# A nanobody against heat shock protein HspQ

The target is HspQ from Alphaproteobacteria: MESAKFGIGERVVHRLFKFSGIIIDVDPEFNNDEQWWLSIPAEIRPKKQQPFYHLLAMNGDESYKAYVSEQNLLIDHNHMPFEHPDLEDYFEITNDGDLVLIDQSYN

The starting nanobody, numbered sequentially along its chain: EVQLVESGGGLVQPGGSLRLSCAASGGTVRTSIIGWFRQAPGKEREFVAAINSLAAVTAYADSVKGRFTISADNSKNTAYLQMNSLKPEDTAVYYCAKFSFAPKPDWGQGTLVTVSS

Predicted complex (target, then binder):
Amino acid sequence: MESAKFGIGERVVHRLFKFSGIIIDVDPEFNNDEQWWLSIPAEIRPKKQQPFYHLLAMNGDESYKAYVSEQNLLIDHNHMPFEHPDLEDYFEITNDGDLVLIDQSYN
Amino acid sequence: EVQLVESGGGLVQPGGSLRLSCAASGGTVRTSIIGWFRQAPGKEREFVAAINSLAAVTAYADSVKGRFTISADNSKNTAYLQMNSLKPEDTAVYYCAKFSFAPKPDWGQGTLVTVSS
């Protein structure tokens, strides 16, 4: 298993369902309840041995949090603003428009 | 937050058709990713179909491709599962839910579909 393909602050889109998100945390492998994993339909149940990403997710103006396996994510090359209502709970937005995770800004 | 309620289940003969409804409130079907799932007695809940109406995306389990069609009617704020060519193995309680990959989906009571002579 190689390192995670995506990093915190990167914009991604779900391969199948096409909702978008900003990564706020990364687990190196599946780190949630076994019962949650078993609740995912077997036909699309992801492998546990891959990075899983915590997302600030959006579909249109619908906002939520999601937990998504690496195999189901692609880089989102959309340049339109990502206006999730919780974005500034996790990131400072620099003058250049970059997202810096709040805990890292203490350095 | 959107709330979803299933209806339309019943008894149908093999080869028959049935349309299930998933009515939304507290949000809109257009911006919600809606999934249909089913659970037969003694089996795990399994994915059937999902729709993201905004992105014009549908997905289906292999076992139902070509027989089932998921759709949405935004004017009625309702998603539908059209089930054609029904087989006894389609017998299950059918659930609709927001397909958000949240930690714990909030499953409703579902709607029973029985395919039997």

All structures and effects on binding described here are a model's predictions, presumably sensible but never measured.

## CDR1 and CDR2

The first mutant is Ile33Trp, and the predicted effect is strongly negative. In the parent, this CDR1 isoleucine rests against the target's Phe17 and Phe19. With tryptophan the nanobody cannot be placed reliably, perhaps because the indole is too large for that space.

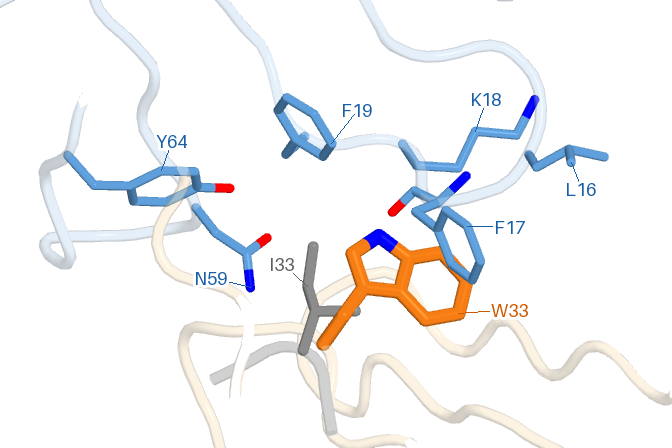
Ile33Trp laid onto the parent's pose near target Phe17 and Phe19, with the old side chain gray, the new one orange and target residues blue. Throughout, dashed lines are the polar contacts of just the one model drawn; the text counts only contacts that most of the models share.

Asn52Arg, in CDR2, is a poorer predicted binder. The asparagine hydrogen-bonds to the target's Asn59 and to the backbone of its Phe17. The mutant's pose is uncertain, but arginine is probably too long to reproduce that geometry.

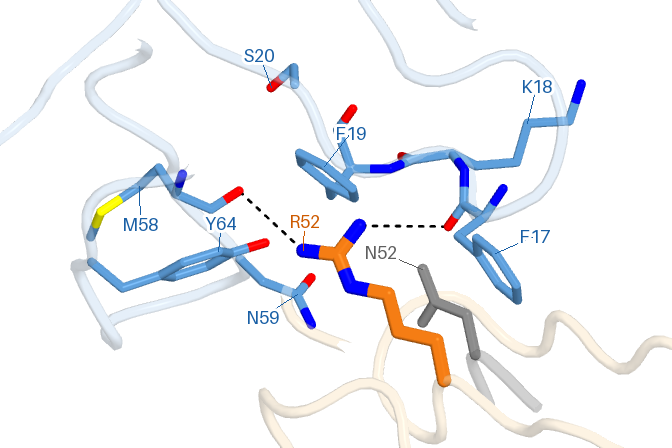
Asn52Arg with target Phe17, Lys18, Phe19 and Asn59.

With Thr31Ile, predicted binding is essentially unchanged. This CDR1 position loses its backbone hydrogen bond to target Asn59 and makes no consistent contact. The neighbouring Ser32 gains a hydrogen bond to target Glu62, which may compensate. The parent keeps threonine.

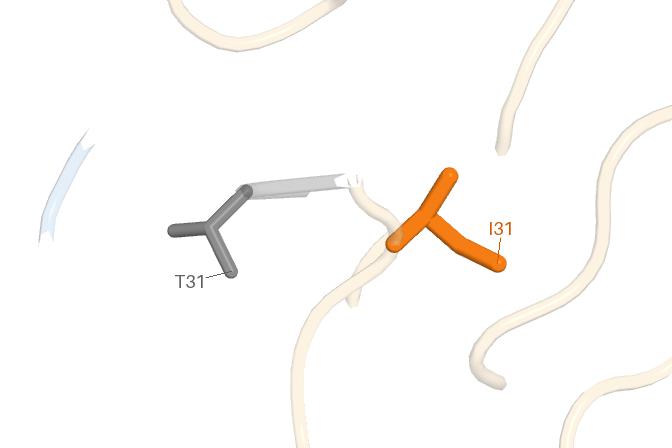
Thr31Ile, with the old binder laid onto the new pose and no target residue close enough to draw.

## CDR3 near target Trp36

Ala102Gly has a positive predicted effect and becomes the parent. Both residues make a backbone hydrogen bond to target Trp36, so that contact does not explain the gain. Glycine may let the loop adopt a shape that a side chain hinders.

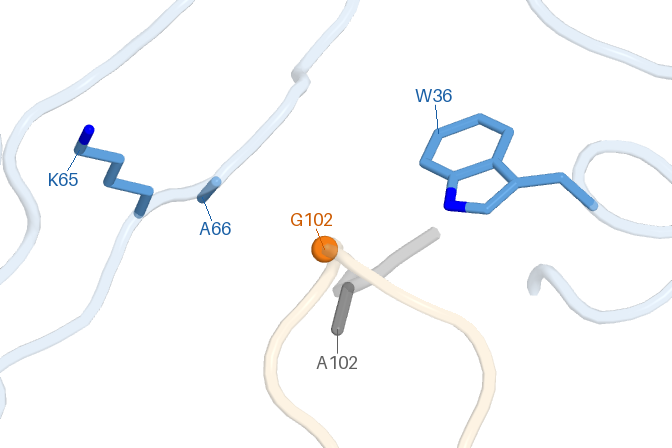
Ala102Gly with target Trp36, Lys65 and Ala66.

Phe101Met together with Gly102Ile gives a much poorer predicted binder. The parent's Phe101 lies against target Phe17, Phe19 and Ile44 and forms a backbone-to-backbone hydrogen bond with Tyr67, while its Gly102 bonds to target Trp36. The mutant has no dependable pose. Losing the ring or crowding the loop could each be responsible.

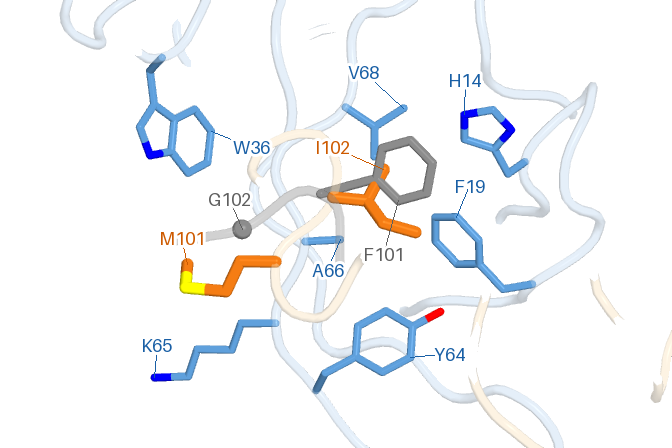
Phe101Met and Gly102Ile with target His14, Phe19, Trp36 and Ala66.

Phe99Met together with Pro103Val gives a better predicted binder, and both changes are carried forward. Methionine keeps the contact with target Phe17 but gives up Pro41. Valine, like proline, only grazes target Trp36, and no longer reaches Lys65. The nanobody's framework Phe47 picks up target Ile44, while Gly102 loses its bond to Trp36. The loop may settle more comfortably, but neither change can be credited alone.

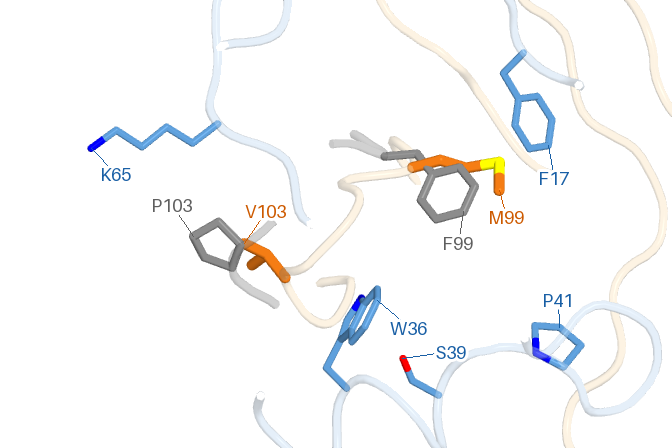
Phe99Met and Pro103Val with target Phe17, Trp36, Pro41 and Lys65.

## Across the CDR loops

For Leu54Val with Lys104Ser, the predicted effect is positive, making this mutant the parent. The shorter valine in CDR2 meets target Gly60 as well as Asn59. In CDR3, lysine brushes target Gln35, Trp36 and Ser39, and serine only Trp36. The nanobody's Phe101 also gains target Ala66, and its Val103 makes a backbone hydrogen bond to Trp36. Either smaller side chain might allow a closer fit.

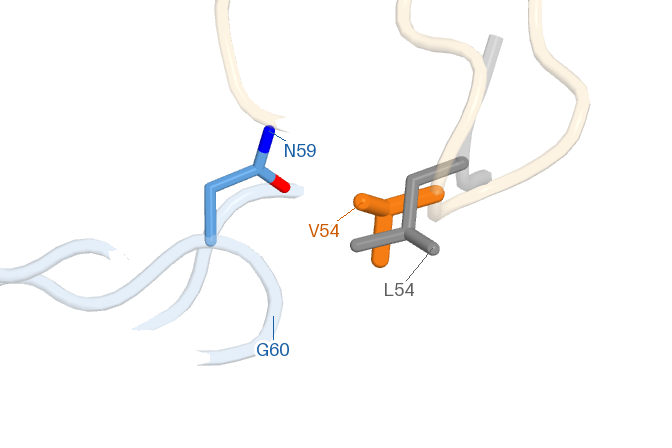
Leu54Val with target Asn59 and Gly60.

Met99Asn has a large negative predicted effect. The short, polar asparagine leaves target Phe17 and only skims Glu62 and Tyr64. The nanobody's Phe101 loses target Phe19, Ala66 and the Tyr67 hydrogen bond. New contacts form, from nanobody Ala59 to target Phe17 and from the CDR3 backbone to target Trp36 and Lys65, but apparently do not compensate. Nonpolar contact at position 99 seems to hold the loop in place.

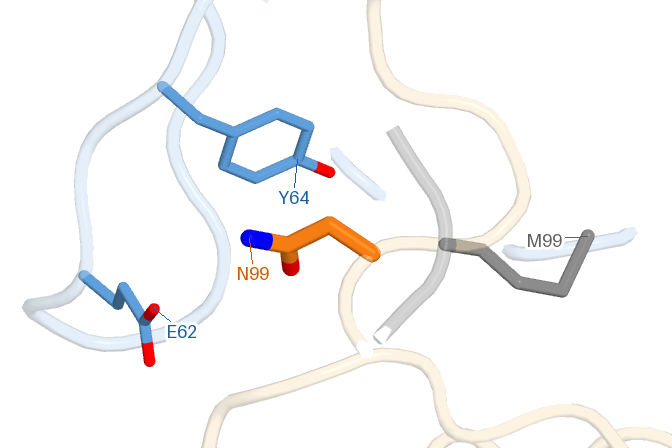
Met99Asn with target Glu62 and Tyr64, the old binder laid onto the new pose.

On its own, Phe101Met is a poorer predicted binder. Methionine keeps target Phe17, Phe19 and the backbone bond with Tyr67, but loses Ala66. A flexible chain probably fits these aromatic neighbours less well than a flat ring does.

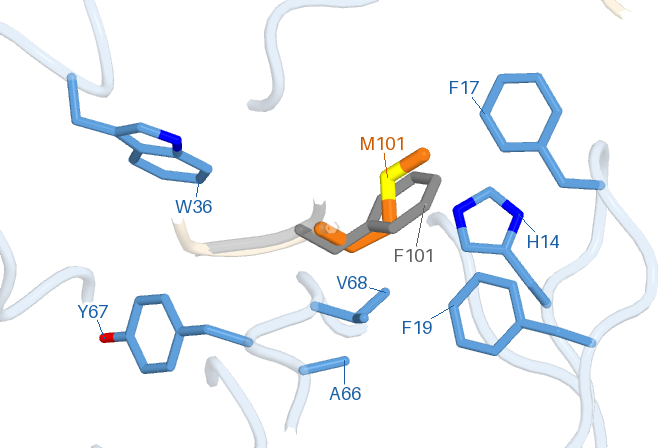
Phe101Met with target Phe17, Phe19, Ala66 and Tyr67.

The predicted effect of Val54Lys is negative. Lysine touches target Asn59 and Gly60 just as valine does, so the contacts offer no explanation. A long, charged side chain may be costly to hold against this loop.

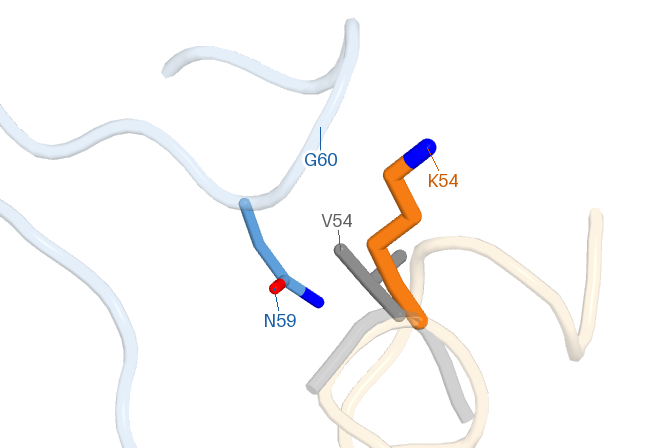
Val54Lys with target Asn59 and Gly60.

Ile33Glu makes a far poorer predicted binder. Glutamate abandons target Phe17 and Phe19 and hydrogen-bonds to Asn59 and Tyr64, bringing its charge near the target's acidic Glu62. The nanobody's Thr31 loses its bonds to target Asn59 and Glu62, although Arg30 now leans on Glu62. Taken with the tryptophan mutant, this suggests that position 33 needs a hydrophobic side chain of moderate size.

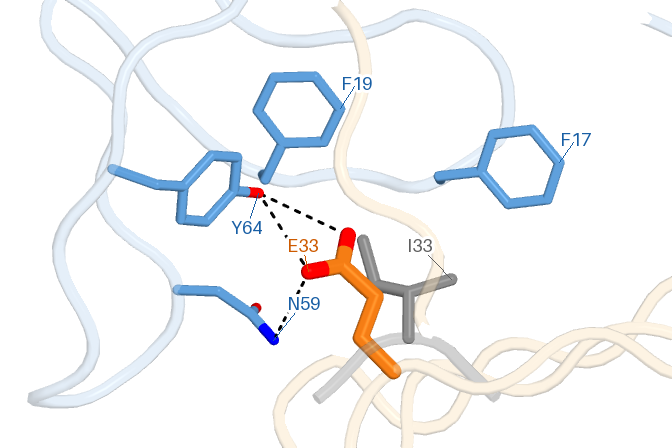
Ile33Glu with target Phe17, Phe19, Asn59 and Tyr64.

Gly102Pro has a negative predicted effect. In the current parent, the glycine backbone hydrogen-bonds to target Asn32. Proline lies against target Trp36 instead, while the nanobody's Val103 loses its bond to Trp36 and Phe101 loses target Ala66. Proline restricts the backbone and lacks an amide hydrogen, either of which could upset this loop.

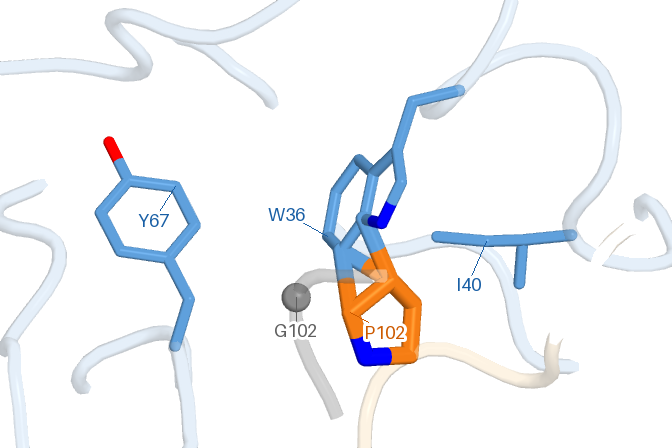
Gly102Pro with target Trp36, Ile40 and Tyr67, the old binder laid onto the new pose.

Val54Leu with Gly102Ala restores two starting residues and yields a poorer predicted binder. Leucine keeps target Asn59 but loses Gly60, and the backbone at 102 bonds to target Trp36 instead of Asn32. The nanobody's Ser104 gains a hydrogen bond to target Ser39, while Phe101 loses Ala66. This agrees with the earlier preference for glycine, though leucine may also contribute.

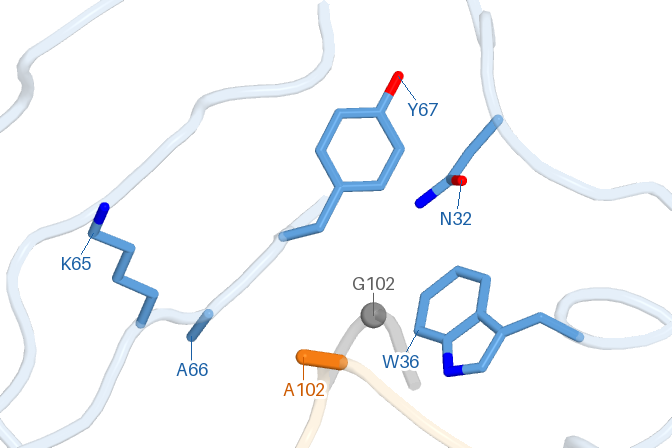
Gly102Ala with target Asn32, Trp36, Lys65 and Tyr67.

## CDR3 positions 99 to 101

Ser100Lys is a better predicted binder and becomes the parent. Both side chains only graze target Trp36, and the nanobody's Phe101 even loses target Ala66, so the contacts leave the gain unexplained. Added positive charge may suit this acidic target, but no salt bridge from the lysine appears.

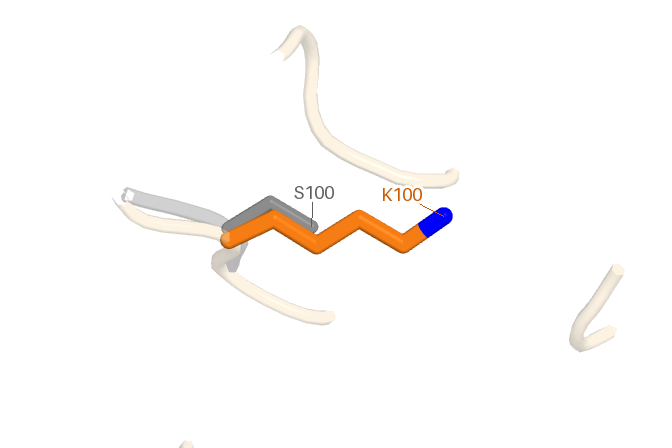
Ser100Lys, with no target residue close enough to draw.

For Met99Arg, the predicted effect is negative. Arginine still lies against target Phe17, and the nanobody's Phe101 gains target His14 and Ala66, so lost contacts are not the explanation. Placing a charge beside a hydrophobic patch may be the cost.

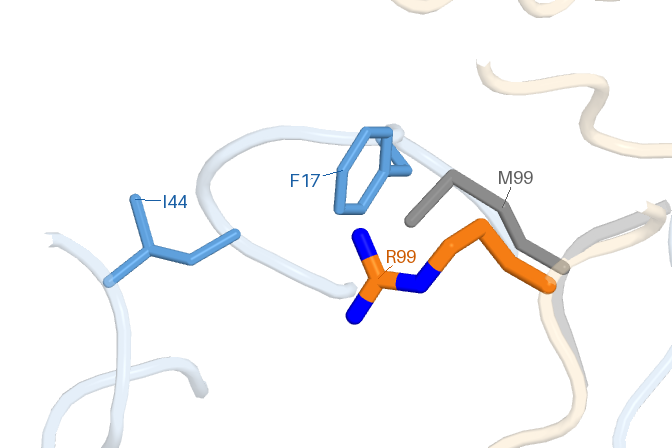
Met99Arg with target Phe17 and Ile44.

Phe101Val has a strongly negative predicted effect. Valine keeps target Phe19 but loses Phe17 and the backbone bond with Tyr67. The nanobody's Gly102 and Val103 also lose their bonds to target Asn32 and Trp36, and a new salt bridge from its Glu44 to target Arg45 does not make up for this. Valine seems too short to anchor the loop.

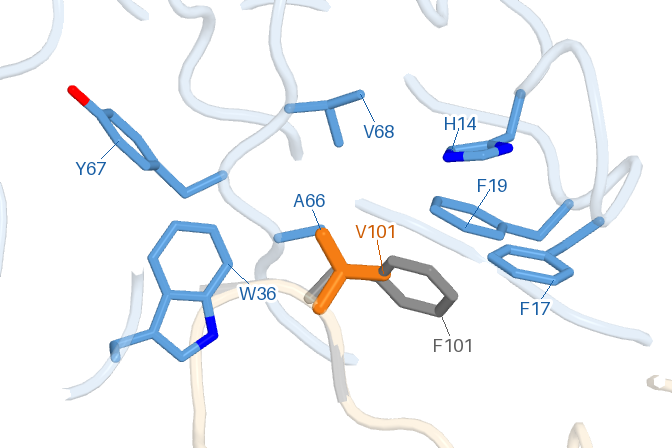
Phe101Val with target Phe17, Phe19, Trp36 and Tyr67.

Phe101Met, now on the Lys100 parent, is a poorer predicted binder. Methionine retains target Phe17, Phe19 and the Tyr67 bond, and this time adds Ala66. The nanobody's Glu46 also no longer sits near the like-charged target Glu43. Since methionine falls short with or without the Ala66 contact, the missing ring is the likelier cause.

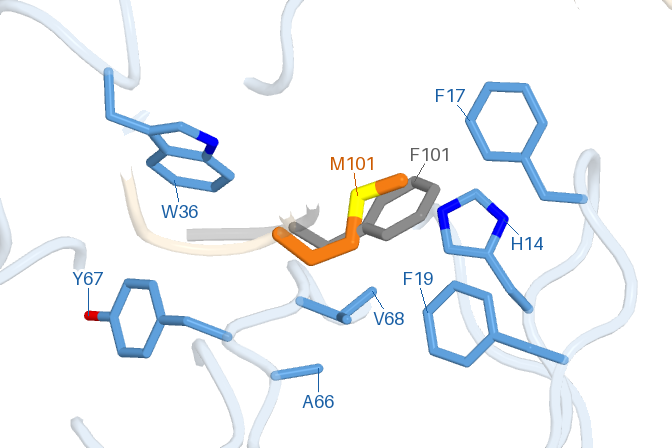
Phe101Met with target His14, Phe17, Phe19, Ala66 and Tyr67.

## What HspQ wants from a binder

The best design carries Leu54Val, Phe99Met, Ser100Lys, Ala102Gly, Pro103Val and Lys104Ser. It is a far better predicted binder than the start, with a confidently modelled interface.

Its sequence is: EVQLVESGGGLVQPGGSLRLSCAASGGTVRTSIIGWFRQAPGKEREFVAAINSVAAVTAYADSVKGRFTISADNSKNTAYLQMNSLKPEDTAVYYCAKMKFGVSPDWGQGTLVTVSS

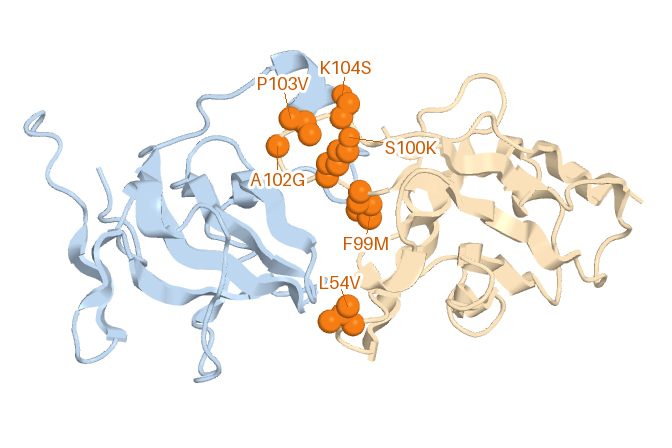
The final complex, with the target pale blue, the binder pale orange and side chains that differ from the start as orange spheres.

Above all, the predictions favor hydrophobic cover for the target's Phe17 and Phe19. On the nanobody, that means a medium-sized aliphatic residue at 33, a nonpolar one at 99 and an aromatic ring at 101, whose backbone pairs with target Tyr67. They also favor glycine at 102, in a stretch of backbone that bonds to target Asn32 and Trp36, and a short polar residue at 52 for target Asn59 and the Phe17 backbone. Lysine at 100 helps for unclear reasons, while valine at 54, valine at 103 and serine at 104 each show a gain only as part of a paired change.

Around this core, the nanobody's Arg30 and Lys98 form salt bridges with target Asp61 and Glu62, and its Phe37 and Phe47 cover target Pro41, though none of these positions is varied. The predictions disfavor bulk or negative charge at 33, polar or charged residues at 99, long cationic side chains at 52 and 54, loss of the ring at 101, and alanine or proline in place of Gly102.